The target was a stress-response A/B barrel domain-containing protein from Alphaproteobacteria.

Target sequence: MHRHTVLFNLKEDANETQVIERLRELAALPTVVAMVLEENIVPISDNSPYKWCLIGDFNDTDAREAYEKHETHVDIIRTTFLPNISGFIMSDINF

Starting minibinder sequence: SRAALQQKIRDLAEDLLNIVKPNLSPEDFSEAAAEVRQVAKEGAGEVQNEAMVEETLQKAIDVVVYYLFN

Predicted complex (target, then binder):
């Protein structure tokens, strides 16, 4: 099992509802076993600075790489994610 | 003003690079940064309105996408 985690913030001028709705479409992509996209419930601070959390589970790292390179994923990253974020970090684990 | 649009292009390009830097190898970041800065320089030279700022940012994003997925 591969778990891909993205913590991110949106720019102040971003249309949050539209951005989040578009990102939820990632859950339907091939190879995605499960996906969660939710707001951080902890007040924003130096120890918890990101408002949004996206977690994708895949059968293995090859499945996560196929998802990453999928045309729809690339399109969402280039048209919706990168234009609207103010920062992000990622974590990838096997279990 | 045009000068403000030019500065916005430069700021957005550097913000993009700062956002993606932790997610690229030092070699890939160096190459991506050179290309993004060239895109920003060309866009700033031509810019007349906000739509052209957005177009320039999208070109810079396309550079970054190439390095993130290749």
């Amino acid at each position: 099992m591969h778990r891909h985690t993205v913590l991110f913030n949106l720019k102040e001028d971003a249309n949050e509802t539209q951005v989040i709705e578009r990102l939820r479409e990632l859950a339907a992509l091939p190879t995605v076993v499960a996906m969660v996209l939710e707001e951080n419930i902890v007040p924003i601070s130096d120890n918890s600075p990101y408002k949004w959390c996206l977690i994708g589970d895949f059968n293995d790292t090859d499945a996560r790489e196929a998802y990453e390179k999928h045309e729809t994923h690339v399109d969402i990253i280039r048209t919706t994610f990168l234009p609207n974020i103010s920062g992000f970090i990622m974590s990838d684990i096997n279990f | 003003s045009r000068a403000a649009l030019q500065q916005k292009i430069r700021d957005l390009a550097e913000d993009l690079l700062n956002i993606v830097k932790p997610n690229l190898s030092p070699e890939d970041f160096s190459e991506a940064a050179a290309e993004v800065r060239q895109v920003a320089k060309e866009g700033a030279g031509e810019v007349q309105n906000e739509a052209m700022v957005e177009e320039t940012l999208q070109k810079a994003i396309d550079v970054v996408v190439y390095y993130l997925f290749n």

All structures and outcomes here were computed, so "better" and "worse" refer to predictions, not measured affinities.

With Gln58→Met in its third helix, the binder's predicted hold on the target tightened. Gln58 had hydrogen-bonded to the backbone of target Arg78, whereas methionine lay against that residue. Arginine has a sizeable hydrocarbon stem, and covering it may have been worth more than a hydrogen bond that water could also supply. This variant became the baseline.

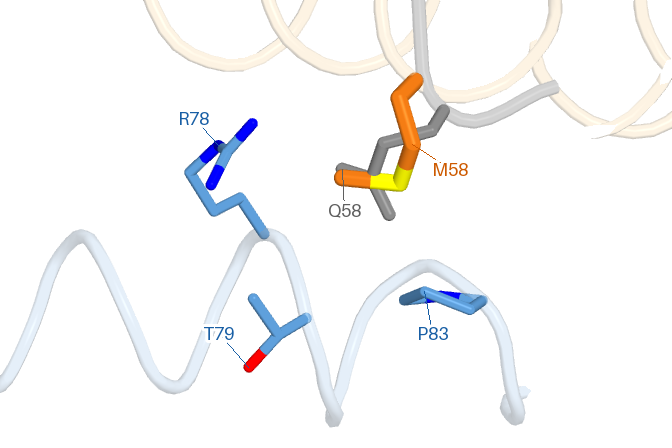
Gln58→Met beside target Arg78, Thr79 and Pro83, with the old side chain in gray, the new one in orange and target residues in blue. These views use one predicted model apiece and draw its polar contacts as dashes; only those that persist from model to model count as bonds in the text.

Following Asp62→Asn, one turn along the same helix, the complex showed impaired predicted binding. Aspartate had formed a salt bridge with target Arg78, while asparagine only grazed it. The two side chains are nearly the same size, which points to the lost charge as the cause. Asp62 stayed.

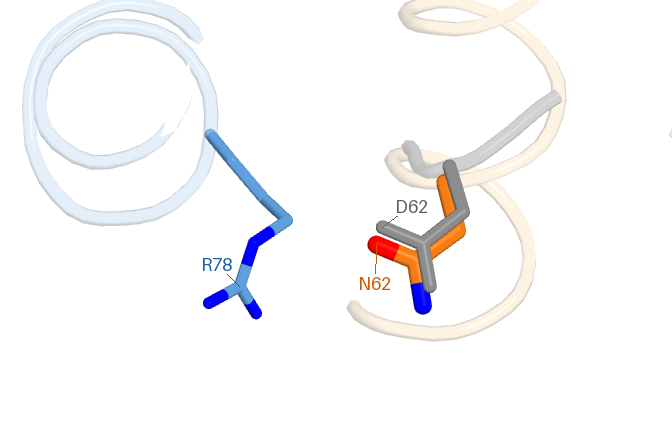
Asp62→Asn next to target Arg78.

The binder was next altered by Ile19→Leu in its first helix, and its modelled grip stayed about the same. Isoleucine had rested against target Ile85, Ser86, Gly87 and Phe88, of which leucine kept Gly87 and Phe88. Binder Asn23 also lost its hydrogen bond to the Phe88 backbone and its contact with target Met90. The contacts do not explain why these losses cost so little. The edit was not kept.

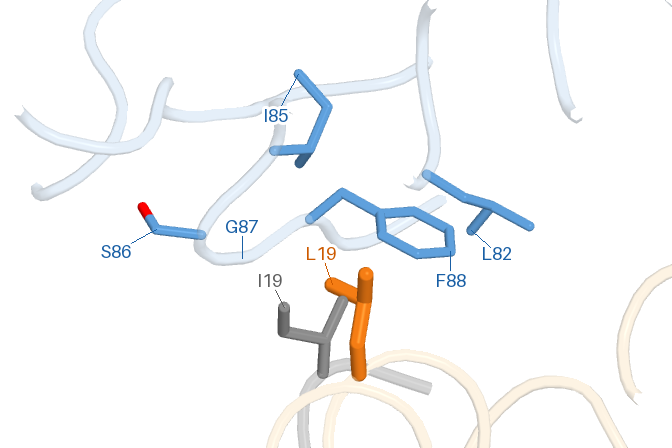
Ile19→Leu with target Leu82, Ile85, Ser86, Gly87 and Phe88.

With Asn23→Phe in the first helix, the computed hold was essentially unchanged. The ring met target Phe88 and Met90, as asparagine had, but the hydrogen bond to the Phe88 backbone disappeared. Elsewhere, binder Phe69 gained contact with target Val74. Extra nonpolar contact may have offset the missing bond, and the baseline stood.

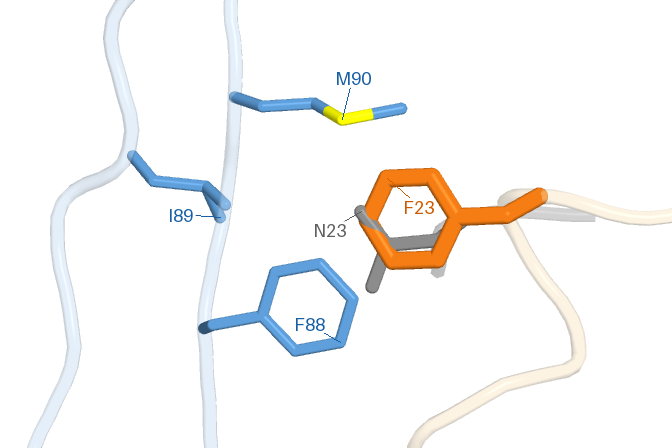
Asn23→Phe alongside target Phe88, Ile89 and Met90.

Following Phe69→Lys, near the end of the third helix, predicted binding weakened. Phenylalanine had nestled against Glu68, His73 and Ile77 in a helical part of the target. Lysine only brushed target Glu68, Lys69 and Val74, and binder Asn23 lost touch with target Met90. No salt bridge to Glu68 appeared, so the edit seems to have given up a broad ring for little return. It was dropped.

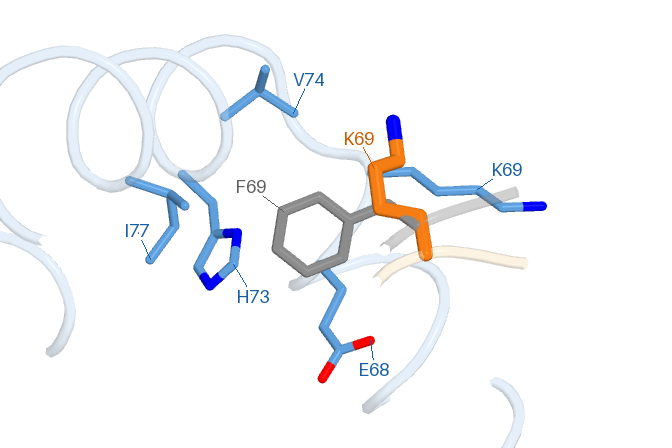
Binder Phe69→Lys among target Glu68, Lys69, His73, Val74 and Ile77.

The same position was altered by Phe69→Pro, and the predicted grip loosened. Proline touched target Met90 and made a backbone hydrogen bond to target Arg64, while binder Asn70 gained a backbone hydrogen bond to target Glu68. These apparently could not replace the ring's contacts, and proline's tendency to distort helices may have added to the cost. Phe69 was retained.

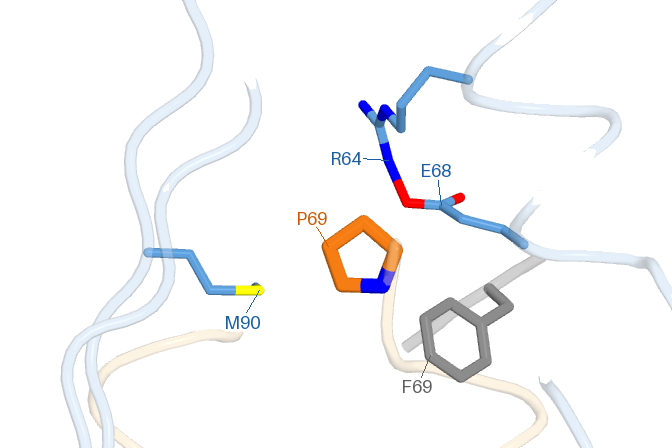
Phe69→Pro near target Arg64, Glu68 and Met90, with the old binder overlaid on the new pose.

With Leu68→Ile in the third helix, the binder's modelled hold loosened. Leucine had made glancing contact with target Leu82 and Phe88. Isoleucine kept only the light touch on Leu82, and binder Asn23 lost contact with target Met90. Branching closer to the backbone may have shortened the side chain's reach or suited the helix less well. Leu68 stayed.

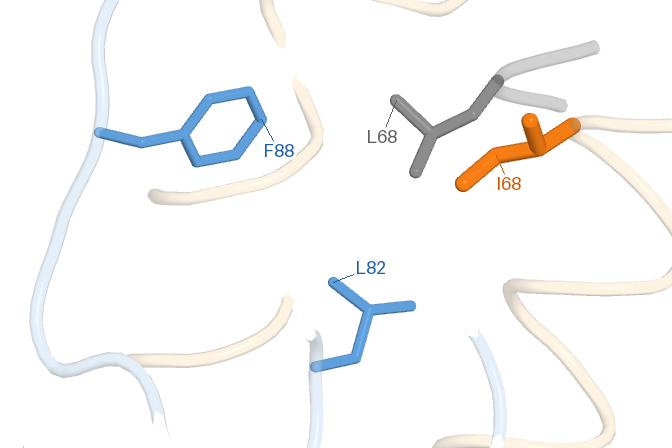
Leu68→Ile beside target Leu82 and Phe88.

Following Asp62→Glu, the complex showed poorer computed binding. Glutamate preserved the salt bridge with target Arg78 and also lay against that residue, so the contacts alone do not explain the decline. One possibility is that the longer side chain gave up more freedom to make the same ion pair. The baseline kept aspartate.

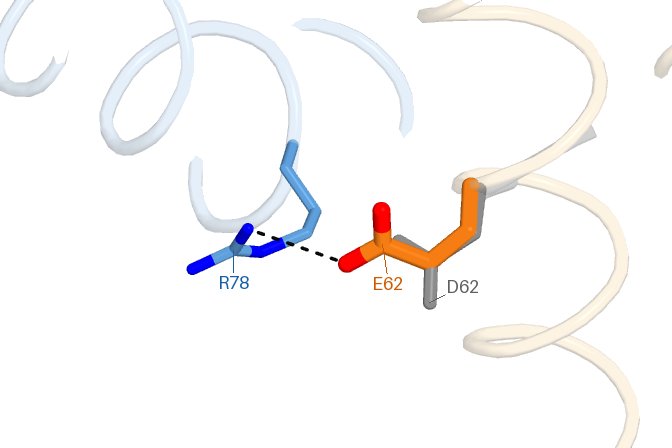
Asp62→Glu with target Arg78.

The binder was then altered by Asp62→Tyr, and its predicted grip loosened sharply. The salt bridge to target Arg78 vanished, and the binder sat in a different pose, with tyrosine touching and hydrogen-bonding to target Glu68. A bulky neutral ring probably could not fill the role of a compact anion that helped position the helix. The variant was discarded.

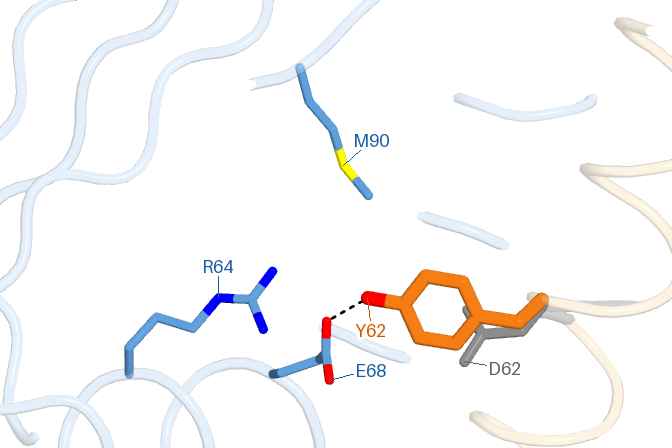
Asp62→Tyr near target Arg64, Glu68 and Met90, with the old binder superimposed on the new pose.

With Ile61→Val in the third helix, the expected hold weakened. Isoleucine had spanned target Arg78, Leu82 and Pro83. Valine, one carbon smaller, no longer reached Pro83, and binder Asn23 lost its contact with target Met90. That carbon probably helped fill the space against the target's loop, and Ile61 was kept.

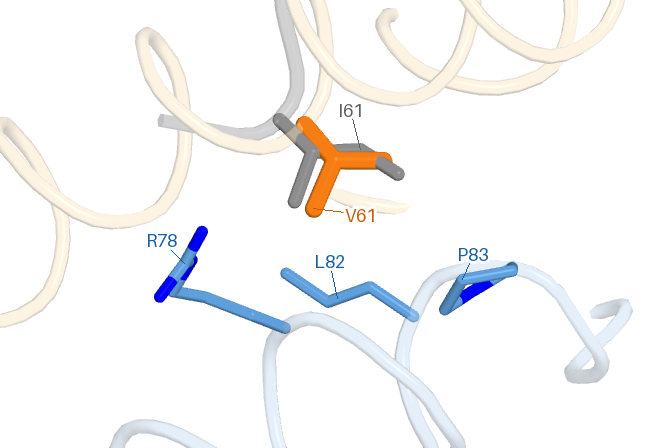
Ile61→Val with target Arg78, Leu82 and Pro83.

Following Leu57→Phe, also in the third helix, the complex showed improved predicted binding. Leucine had made no consistent contact with the target, but phenylalanine settled against Pro83 in the target's loop. Aromatic faces often pair well with proline rings, which plausibly accounts for the gain. Phe57 joined Met58 in the baseline.

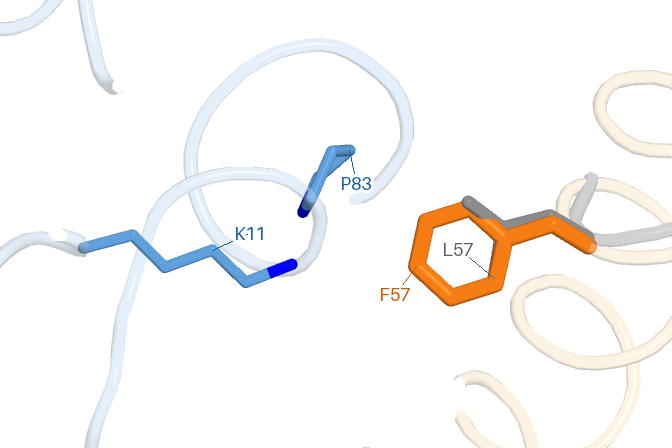
Leu57→Phe near target Lys11 and Pro83.

This baseline was altered by Asn23→His, and its computed grip tightened. Histidine preserved both the contact with target Phe88 and the hydrogen bond to its backbone, and extended to target Ile89. Binder Phe69 also picked up target Val74. Unlike phenylalanine, histidine offers a ring that can hydrogen-bond, which may be why it suited this strand. His23 was carried forward with Phe57 and Met58.

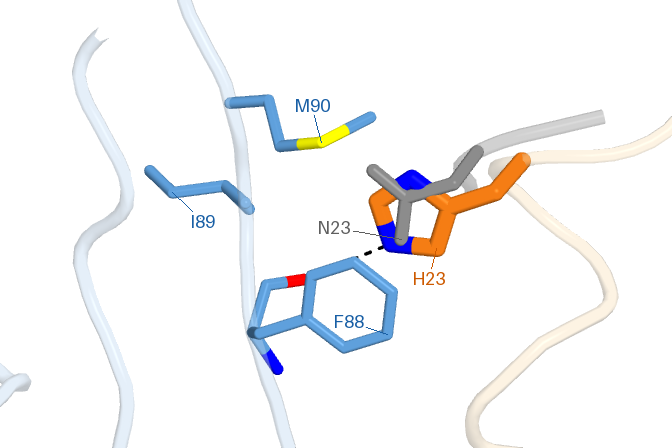
Asn23→His alongside target Phe88, Ile89 and Met90.

With Ile19→Thr present, the predicted hold slackened. Threonine still met target Ile85 and Phe88 but lost Ser86 and Gly87, and binder Phe69 came away from target Glu68. Leucine had also shed contacts here without a clear penalty, so threonine's smaller size and polarity are likelier causes than any particular missing contact. Ile19 stayed.

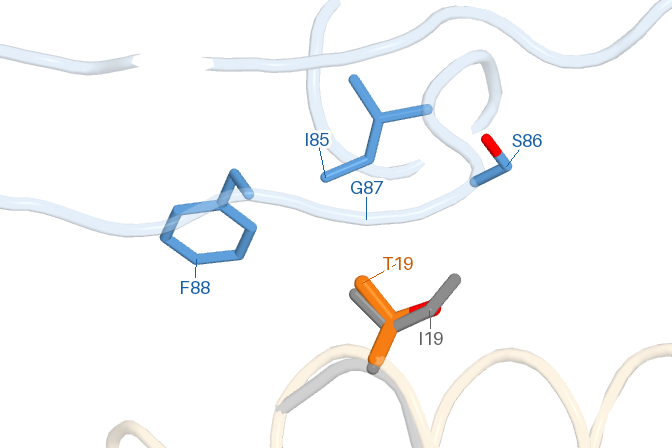
Ile19→Thr beside target Ile85, Ser86, Gly87 and Phe88.

Following Val64→Tyr in the third helix, modelled binding was impaired. Tyrosine made fuller contact with target Leu82, which valine had only skimmed. However, binder Phe69 lost target His73 and Ile77 and met target Lys69 instead. The added bulk may have shifted the end of the helix, costing more there than it gained locally. The edit was not kept.

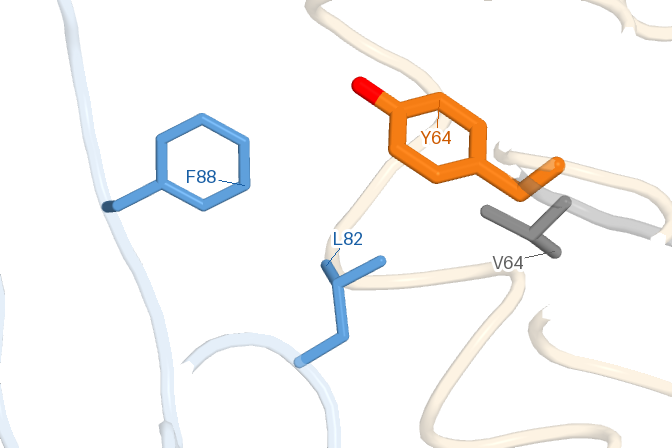
Val64→Tyr with target Leu82 and Phe88.

The binder was altered by Phe57→Gln, and its expected grip loosened. Where the ring had rested on target Pro83, glutamine made only faint contact with Pro83 and target Lys11. Binder Phe69 also lost target Val74. Taken with the earlier leucine, this suggests that the site rewarded a broad aromatic face. Phe57 remained.

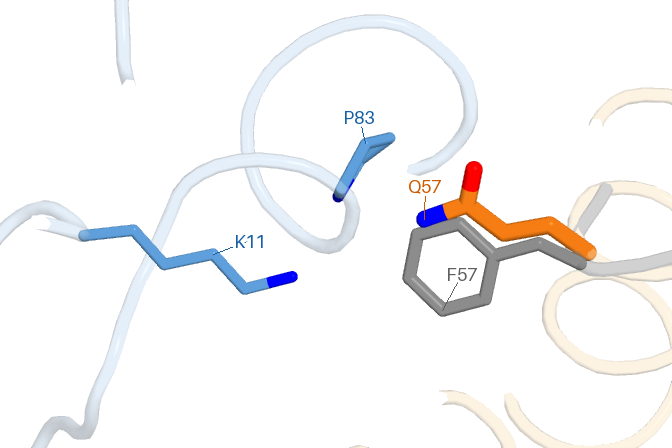
Phe57→Gln near target Lys11 and Pro83.

With His23→Lys in place, the predicted hold became far weaker. Lysine still touched target Phe88, but it lost the backbone hydrogen bond and traded target Ile89 for Met90. Binder Ile19 also lost target Gly87. Phenylalanine had given up that bond at little cost on an earlier baseline, so placing a charge among nonpolar residues probably contributed to the large drop. His23 was retained.

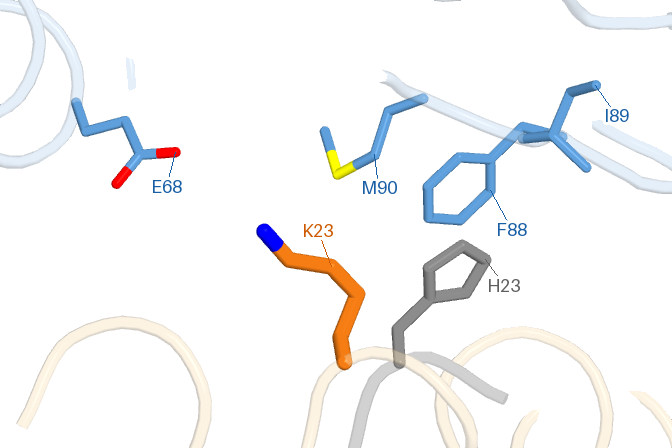
His23→Lys with target Glu68, Phe88, Ile89 and Met90.

Following Phe69→Met, the complex showed roughly unchanged predicted binding. Methionine reached the same target residues as the ring, namely Glu68, His73, Val74 and Ile77, though only lightly. A sizeable nonpolar side chain thus seemed sufficient here, even without aromaticity. With no clear gain, the baseline kept Phe69.

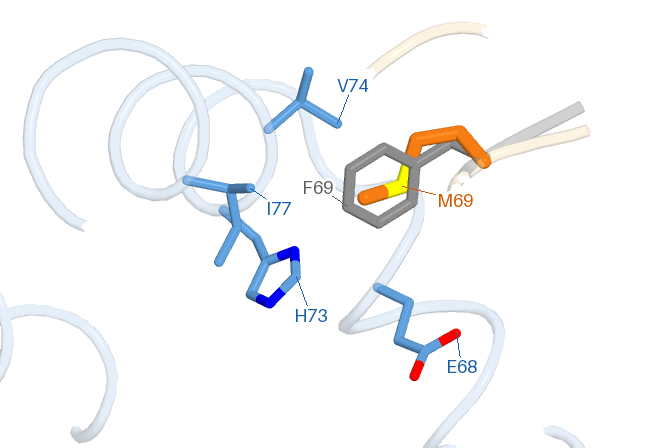
Phe69→Met among target Glu68, His73, Val74 and Ile77.

The binder was altered by Phe69→Arg, and its modelled grip weakened. Of the ring's target partners, arginine retained only Val74. Binder Asp62 and Leu68 made closer contact with target Arg78 and Leu82, respectively, but evidently did not compensate. Like lysine, arginine formed no salt bridge with target Glu68, suggesting that this patch preferred nonpolar cover. The edit was dropped.

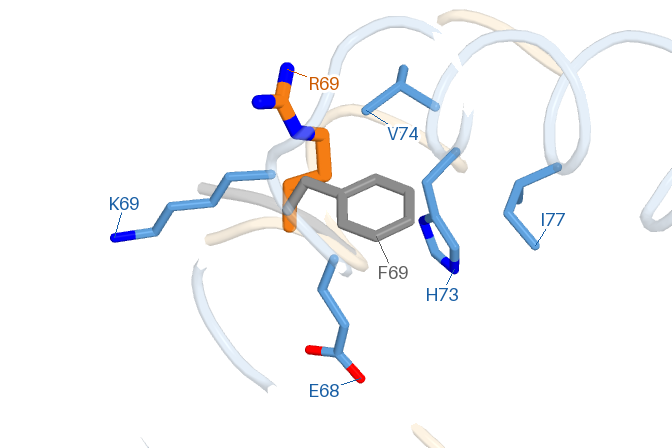
Binder Phe69→Arg among target Glu68, Lys69, His73, Val74 and Ile77.

The best design overall carried Asn23→His + Leu57→Phe + Gln58→Met. Its predicted binding was far better than that of the starting design, and its interface was modelled with confidence.

Final sequence: SRAALQQKIRDLAEDLLNIVKPHLSPEDFSEAAAEVRQVAKEGAGEVQNEAMVEETFMKAIDVVVYYLFN

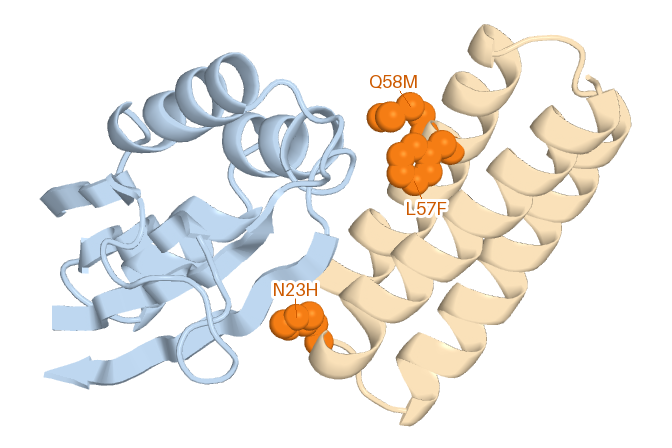
The whole final complex, with the target in pale blue, the binder in pale orange and the side chains that differ from the start as orange spheres.

For this target, the predictions favored a mostly nonpolar binding face with well-placed polar anchors. Around target Arg78, they preferred a short acid at binder position 62, with binder Met58, Ile61 and Val65 lying against the arginine. The target loop at Leu82 and Pro83 was best served by isoleucine at binder position 61 and an aromatic ring at 57. Along the target strand around Phe88, they favored a hydrophobe the size of isoleucine or leucine at binder position 19, and histidine at 23 to combine surface contact with a backbone hydrogen bond. The target's helical patch around His73 and Ile77 accepted phenylalanine or methionine at binder position 69.

On the binder, the predictions argued against positive charge at 23 or 69, proline at 69, polar replacements at 19 or 57, and a neutral or longer side chain at 62. They also disfavored trimming Ile61 to valine, enlarging Val64 to tyrosine and exchanging Leu68 for isoleucine.